A binder for this nuclear transport factor 2 family protein from Streptomyces faces a mixed chemical problem. The site combines hydrophobic side chains on helices, several glutamates, and a neighbouring strand with hydroxyl and backbone groups. Covering the oily parts releases water, but any polar group buried along with them needs a new partner.

Target sequence: MGRNTETLQRFLALIESGAIEEALRLMDPEVVIHEAESLPYSGDFHGPEGFIRLAETVFGLATLSLSDVRLLEDGDTVISRSKAKFTARATGRVLETEVVELYTFRDARIIEIDAFYKDTHAVVEILRP

Starting design, a helical minibinder of 93 residues: HLSEEEAQKQYLENAKRMDELVKERFKEFVERAGDNLDPESPEVKALYKDVHRRVKAIVKAEGNNDRGLVLNANFAFHIAVMRFIEEENRKRQ

All structures and binding outcomes here are computed predictions, with no experiment behind them. Each step mutates the binder and is compared with the current lead, initially the starting design.

## Step 1: E62→H + R83→I

The E62→H + R83→I variant is predicted to lose affinity. In the current lead, E62 on helix 2 hydrogen-bonds to target T63, and R83 on helix 3 forms a salt bridge with target E56. Isoleucine cannot replace that charge, and histidine may not reproduce the hydrogen bonds. The variant has no reliable docking position, and either mutation could be responsible.

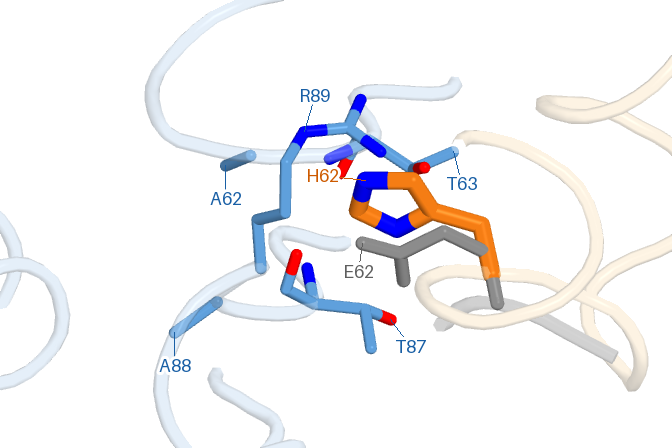
E62→H overlaid on the earlier pose near target T63, T87 and R89, with the old side chain gray, the new one orange and target residues blue. Only one of the repeated predictions is pictured each time, with dashes for its possible hydrogen bonds; the text counts only contacts that most of the models share.

## Step 2: I58→F + E62→K + L71→A

The predicted effect of I58→F + E62→K + L71→A is weaker binding. Binder I58 only grazes the target, whereas L71 rests against target I15, E16 and F59. Alanine probably leaves that surface poorly covered, while lysine at 62 cannot accept hydrogen bonds from target T63. No convincing complex emerges to separate these effects.

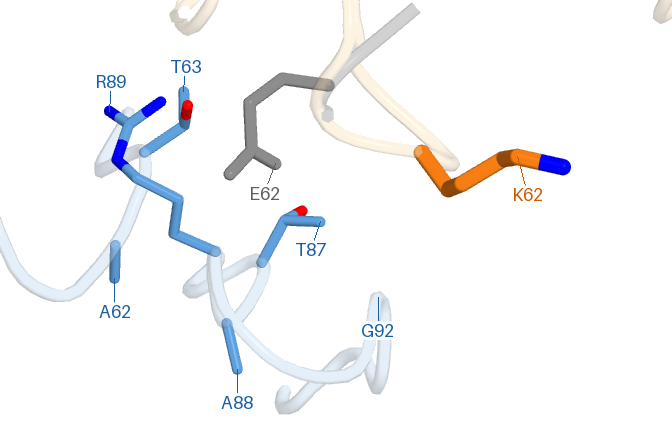
E62→K overlaid on the earlier pose near target T63, T87, R89 and G92.

## Step 3: L69→N + N74→Y + H78→Q

For L69→N + N74→Y + H78→Q, the prediction is reduced binding. All three sit on helix 3. In the current lead, L69 brushes target T63, N74 hydrogen-bonds to the backbone of target I15 and E16, and H78 lies against target I20 and I52. Tyrosine may be too bulky so near the backbone, and glutamine gives up a flat ring, but the variant docks too uncertainly to tell.

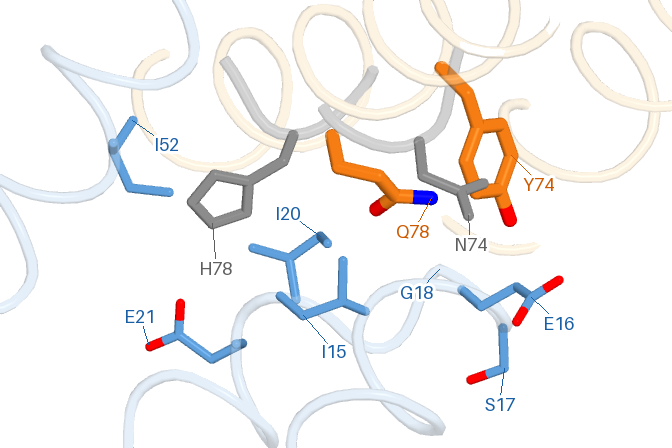
N74→Y + H78→Q overlaid on the earlier pose near target I15, E16, G18, I20 and I52.

## Step 4: I58→T + F75→K

In this binder, I58→T + F75→K leaves predicted binding about the same. F75, on helix 3, nestles among target I15, I20, F51, I52, A55 and F59. The lysine only skims target E21, T58 makes no lasting contact, and the binder sits differently. The tie therefore seems to reflect another binding arrangement, and does not show that the hydrophobic pocket accepts a charge. The current lead stays.

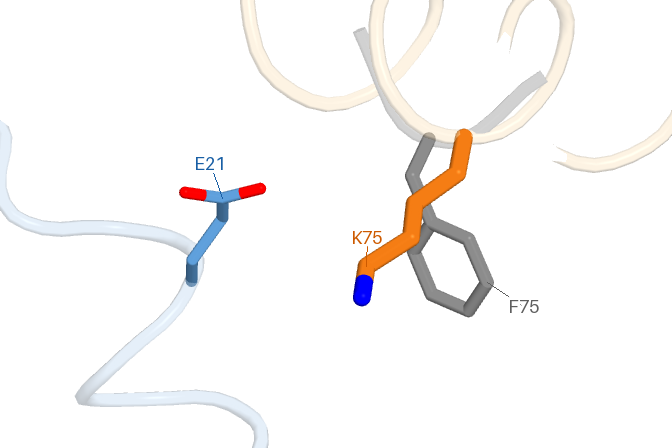
F75→K near target E21, with the old binder overlaid on the new pose.

## Step 5: L69→K + F75→V

The L69→K + F75→V variant loses affinity in the prediction. Valine is hydrophobic but probably too short to fill the pocket that phenylalanine occupies. Lysine also adds a charge near target T63 and may share the blame. The variant finds no dependable placement, so the starting design remains the current lead.

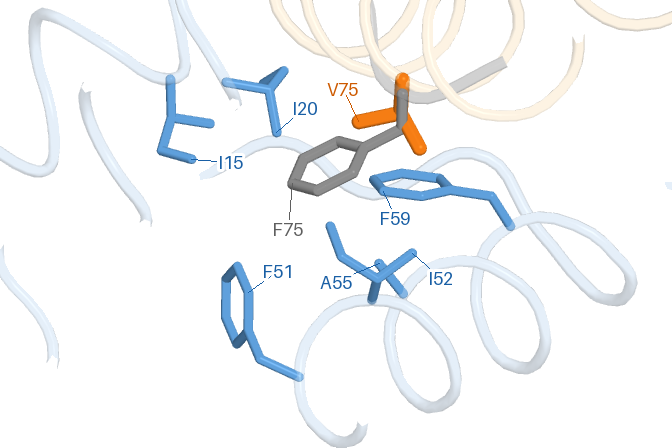
F75→V overlaid on the earlier pose among target I15, I20, F51, I52, A55 and F59.

## Step 6: A15→L + H78→Y

The expected effect of A15→L + H78→Y is stronger binding. Y78 keeps histidine's contacts with target I20 and I52 and also reaches target E21, suggesting that a larger ring covers the pocket's rim better. Binder position 15, on helix 1, has no stable contact before or after, though an indirect contribution is possible.

Elsewhere, binder N72 gains a hydrogen bond to the backbone of target L64 and binder M82 meets target I52, while contacts with target K85 and T87 are lost. Both mutations carry forward.

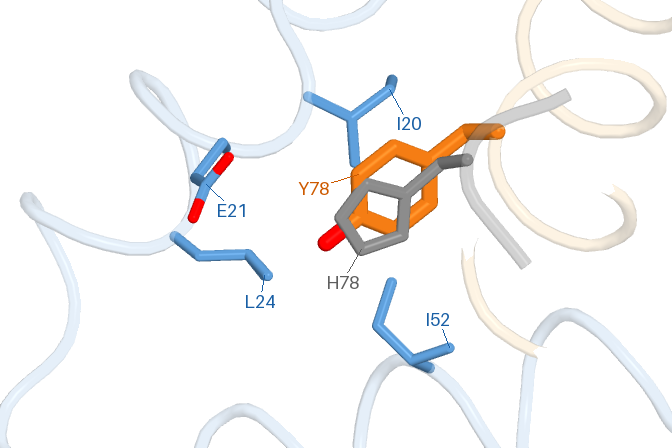
H78→Y beside target I20, E21, L24 and I52.

## Step 7: A7→R + L12→K + N72→H

For A7→R + L12→K + N72→H, the prediction is greatly enhanced binding. N72, on helix 3, touches target F59 and T63 and hydrogen-bonds to target L64. Histidine gives up that bond and lies against target F59 and R89, plausibly because its ring suits aromatic and arginine neighbours.

Binder R7 and K12 make no persistent target contact, but may suit the surface of helix 1 better than nonpolar residues. Credit cannot be divided, and all three enter the current lead.

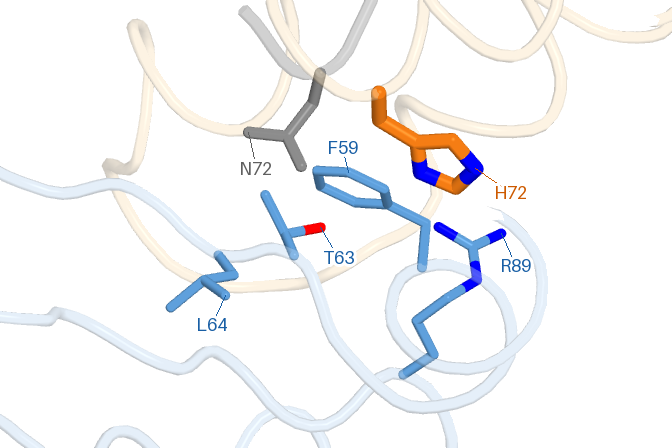
N72→H beside target F59, T63, L64 and R89.

## Step 8: R25→H + L69→T + L71→K

In this binder, R25→H + L69→T + L71→K sharply reduces predicted binding. R25 reaches from helix 1 to the backbone of target S17, a distance histidine may not span. Binder L69 contacts target T63, and binder L71 covers a patch including target I15 and F59. No well-defined complex results. As in step 2, losing the leucine at 71 is a plausible but unisolated cause.

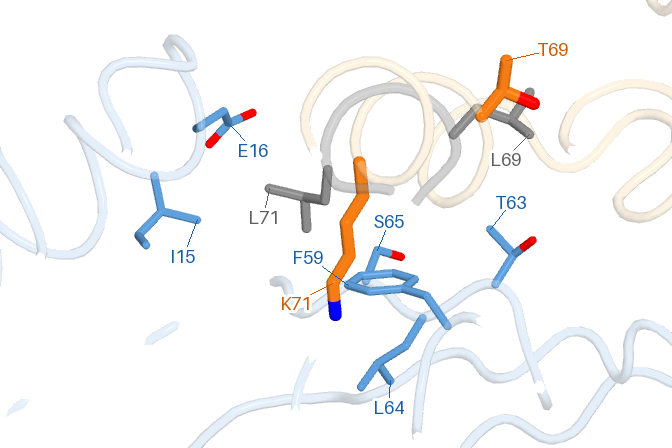
L69→T + L71→K overlaid on the earlier pose near target I15, E16, F59, T63 and S65.

## Step 9: D19→E + G68→A

The D19→E + G68→A variant is predicted to lose much affinity. Binder position 19 has no regular target contact either way, and A68 on helix 3, like glycine, only grazes target T63, L64 and S65. Binder N65 loses its packing against target T63 and its hydrogen bond to target K85, although other hydrogen bonds form. The added methyl may disturb the nearby loop, but the contacts do not explain so large a loss.

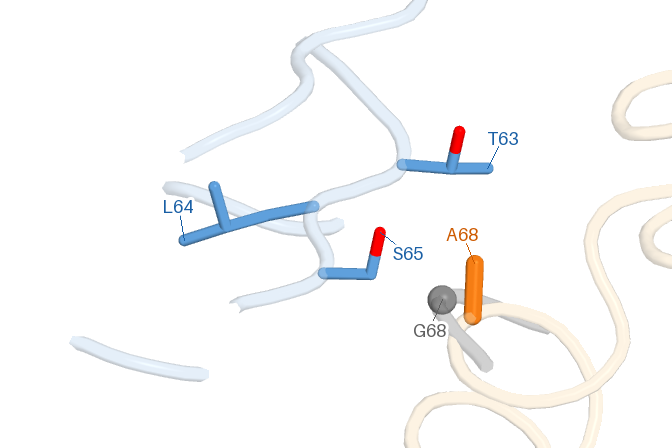
G68→A beside target T63, L64 and S65.

## Step 10: Q8→R + D19→E + K56→F

The modelled effect of Q8→R + D19→E + K56→F is weaker binding. None of these positions, on helices 1 and 2, consistently touches the target before or after. Binder N65 again loses its hydrogen bond to target K85, while binder A61 gains contact with target R89. The cause is unclear and presumably indirect.

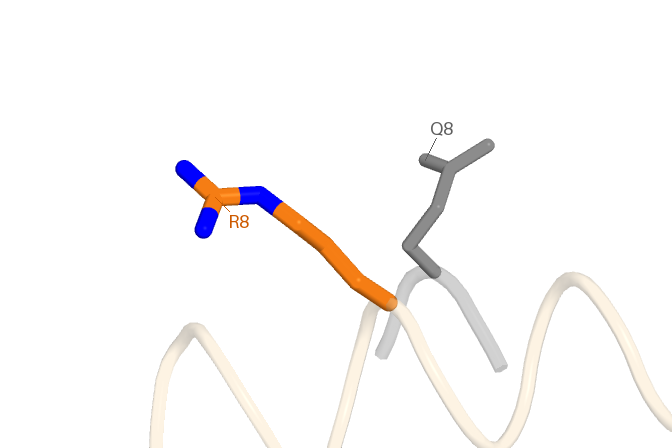
Q8→R, with no target residue near enough to draw.

## Step 11: A57→L + N74→H + I79→V

For A57→L + N74→H + I79→V, the prediction is greatly reduced binding. Binder A57 hydrogen-bonds to target R89 through its backbone, which leucine could in principle preserve. Histidine at 74 may miss asparagine's bonds to the backbone of target I15 and E16, and valine at 79 trims a side chain that meets target I52 and E56. With no trustworthy pose for the variant, these remain inferences.

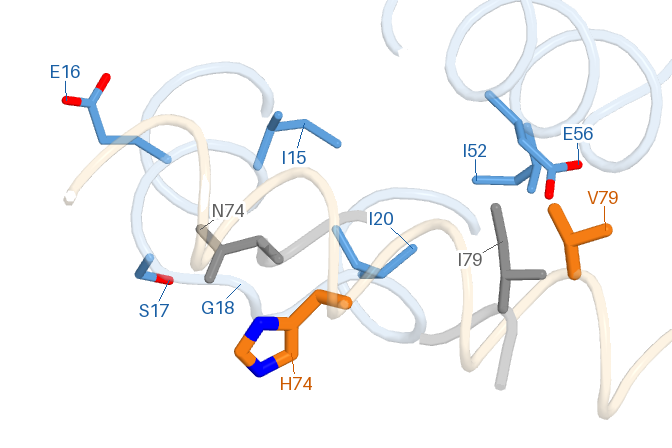
N74→H + I79→V near target I15, E16, G18, I52 and E56.

## Step 12: F75→H + Y78→H + I79→D

In this binder, F75→H + Y78→H + I79→D is expected to reduce binding severely. The original residues form a hydrophobic face on helix 3, all touching target I52. The histidines are smaller and more polar, and aspartate would put a negative charge beside target E56. Poorer packing and repulsion could both explain why the variant fails to dock convincingly.

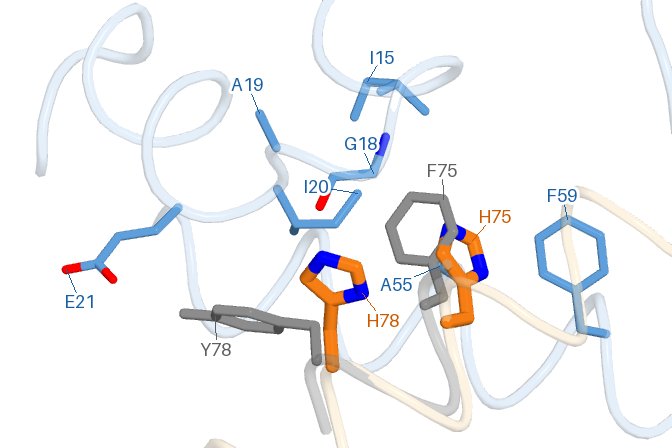
F75→H + Y78→H overlaid on the earlier pose near target I15, I20, E21, A55 and F59.

## Step 13: N64→Q + L69→N + R83→M

The N64→Q + L69→N + R83→M variant suffers a large predicted loss of affinity. In the current lead, the backbone of loop residue N64 hydrogen-bonds to target K85, and L69 leans on target T63. Methionine at 83 keeps much of arginine's length but cannot form its salt bridge with target E56. The variant's placement is uncertain, though the parallel with step 1 suggests that the charge matters.

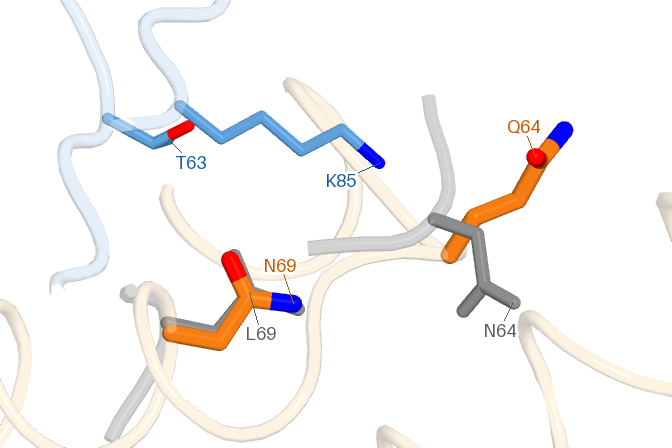
N64→Q + L69→N near target T63 and K85.

## Step 14: K56→F + G68→A

The computed effect of K56→F + G68→A is much weaker binding. Position 56 holds no target contact, and A68 only brushes the target strand. As in step 9, binder N65 loses contacts with target T63 and K85, and binder R25 stops packing against target G18. This repetition points toward A68 fitting poorly in this setting, although it is never tested alone. The step 7 design remains the current lead.

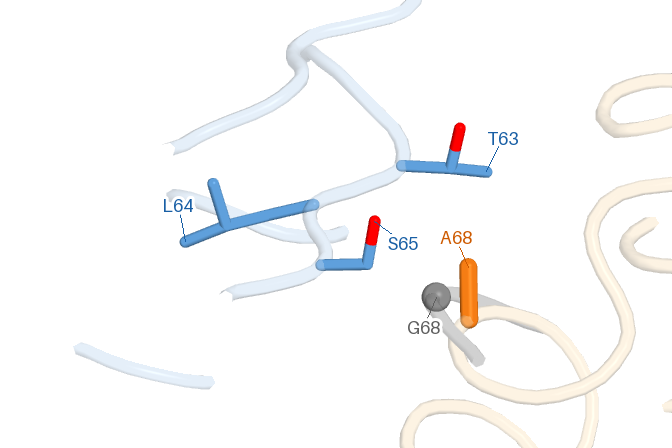
G68→A near target T63, L64 and S65.

## Step 15: A61→E + N65→G + G68→A

For A61→E + N65→G + G68→A, the prediction is enhanced binding. Position 61 loses its faint contact with target R89, and glycine at 65 gives up asparagine's hydrogen bonds to target T63, S65 and K85. The binder shifts, and A68 now sits snugly against target T63 and L64. Helix 1 engages too: binder R7 and Q8 reach target G92, and binder Y11 hydrogen-bonds to target T63, while binder R25 lets go of target S17 and G18.

A smaller, more flexible loop residue may allow the shift that accommodates the alanine, though E61 could also contribute. A mutation seen in two losing variants can thus belong to a winning one. All three carry forward.

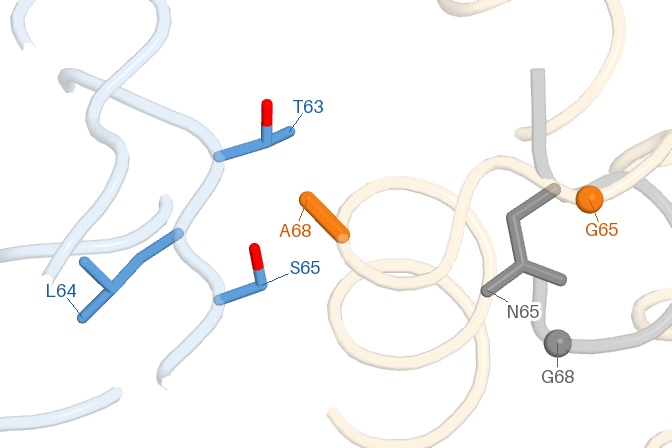
N65→G + G68→A near target T63, L64 and S65, with the old binder overlaid on the new pose.

## Step 16: K56→F + I58→R

In this binder, K56→F + I58→R reduces predicted binding. After the shift, K56 on helix 2 rests against target G18. Phenylalanine loses that contact, and arginine at 58, like isoleucine, finds no lasting partner. New hydrogen bonds from binder N74 and Y78 to target E16 and E21 apparently do not compensate. Variants with F56 also lose in steps 10 and 14, where there is no such contact to break, so the cost may partly lie within the binder.

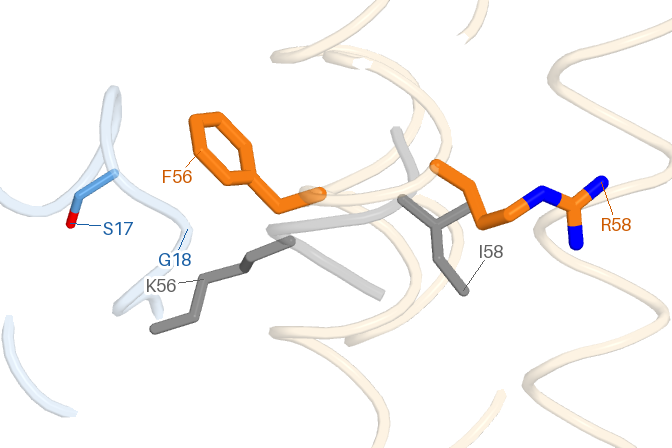
K56→F + I58→R near target S17 and G18.

## What this target wants

The best design comes from step 15 and is predicted to bind far better than the start, with a confidently modelled interface. It carries A7→R + L12→K + A15→L + A61→E + N65→G + G68→A + N72→H + H78→Y.

Final sequence: HLSEEERQKQYKENLKRMDELVKERFKEFVERAGDNLDPESPEVKALYKDVHRRVKAIVKEEGNGDRALVLHANFAFYIAVMRFIEEENRKRQ

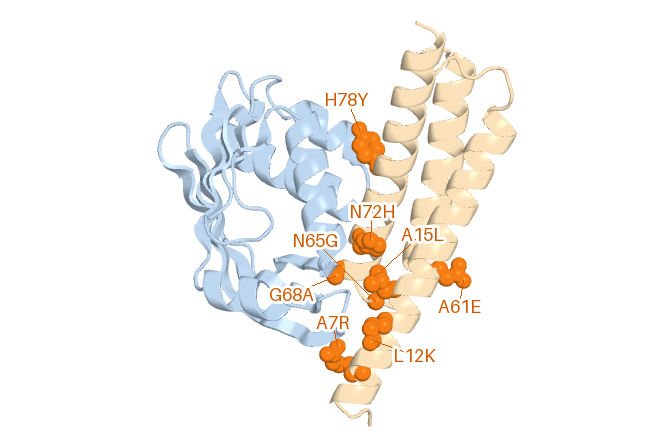
The final complex, with the target pale blue, the binder pale orange and side chains that differ from the start as orange spheres.

The predictions favor a hydrophobic centre on binder helix 3. F75 fills the pocket lined by target I15, I20, F51, I52, A55 and F59, aliphatic L71 and I79 flank it, and the broad ring of Y78 covers target I20, E21, L24 and I52.

Around that centre, they favor complementary polar groups. Binder R67 and R83 pair with target E16 and E56, binder H72 and D19 engage target R89, and a compact asparagine at 74 lies against target G18. Alanine at 68 is favored only alongside G65 and E61. In that arrangement helix 1 widens the interface, with binder Y11 on target T63 and T87, and binder R7, K12 and L15 meeting target G92, T91 and R89 respectively.

The predictions generally disfavor smaller or more polar residues on the hydrophobic face, rings at 56 or 74, and loss of the positive charge at 83. Because every step combines mutations, these preferences apply most safely in the combinations and pose in which they appear.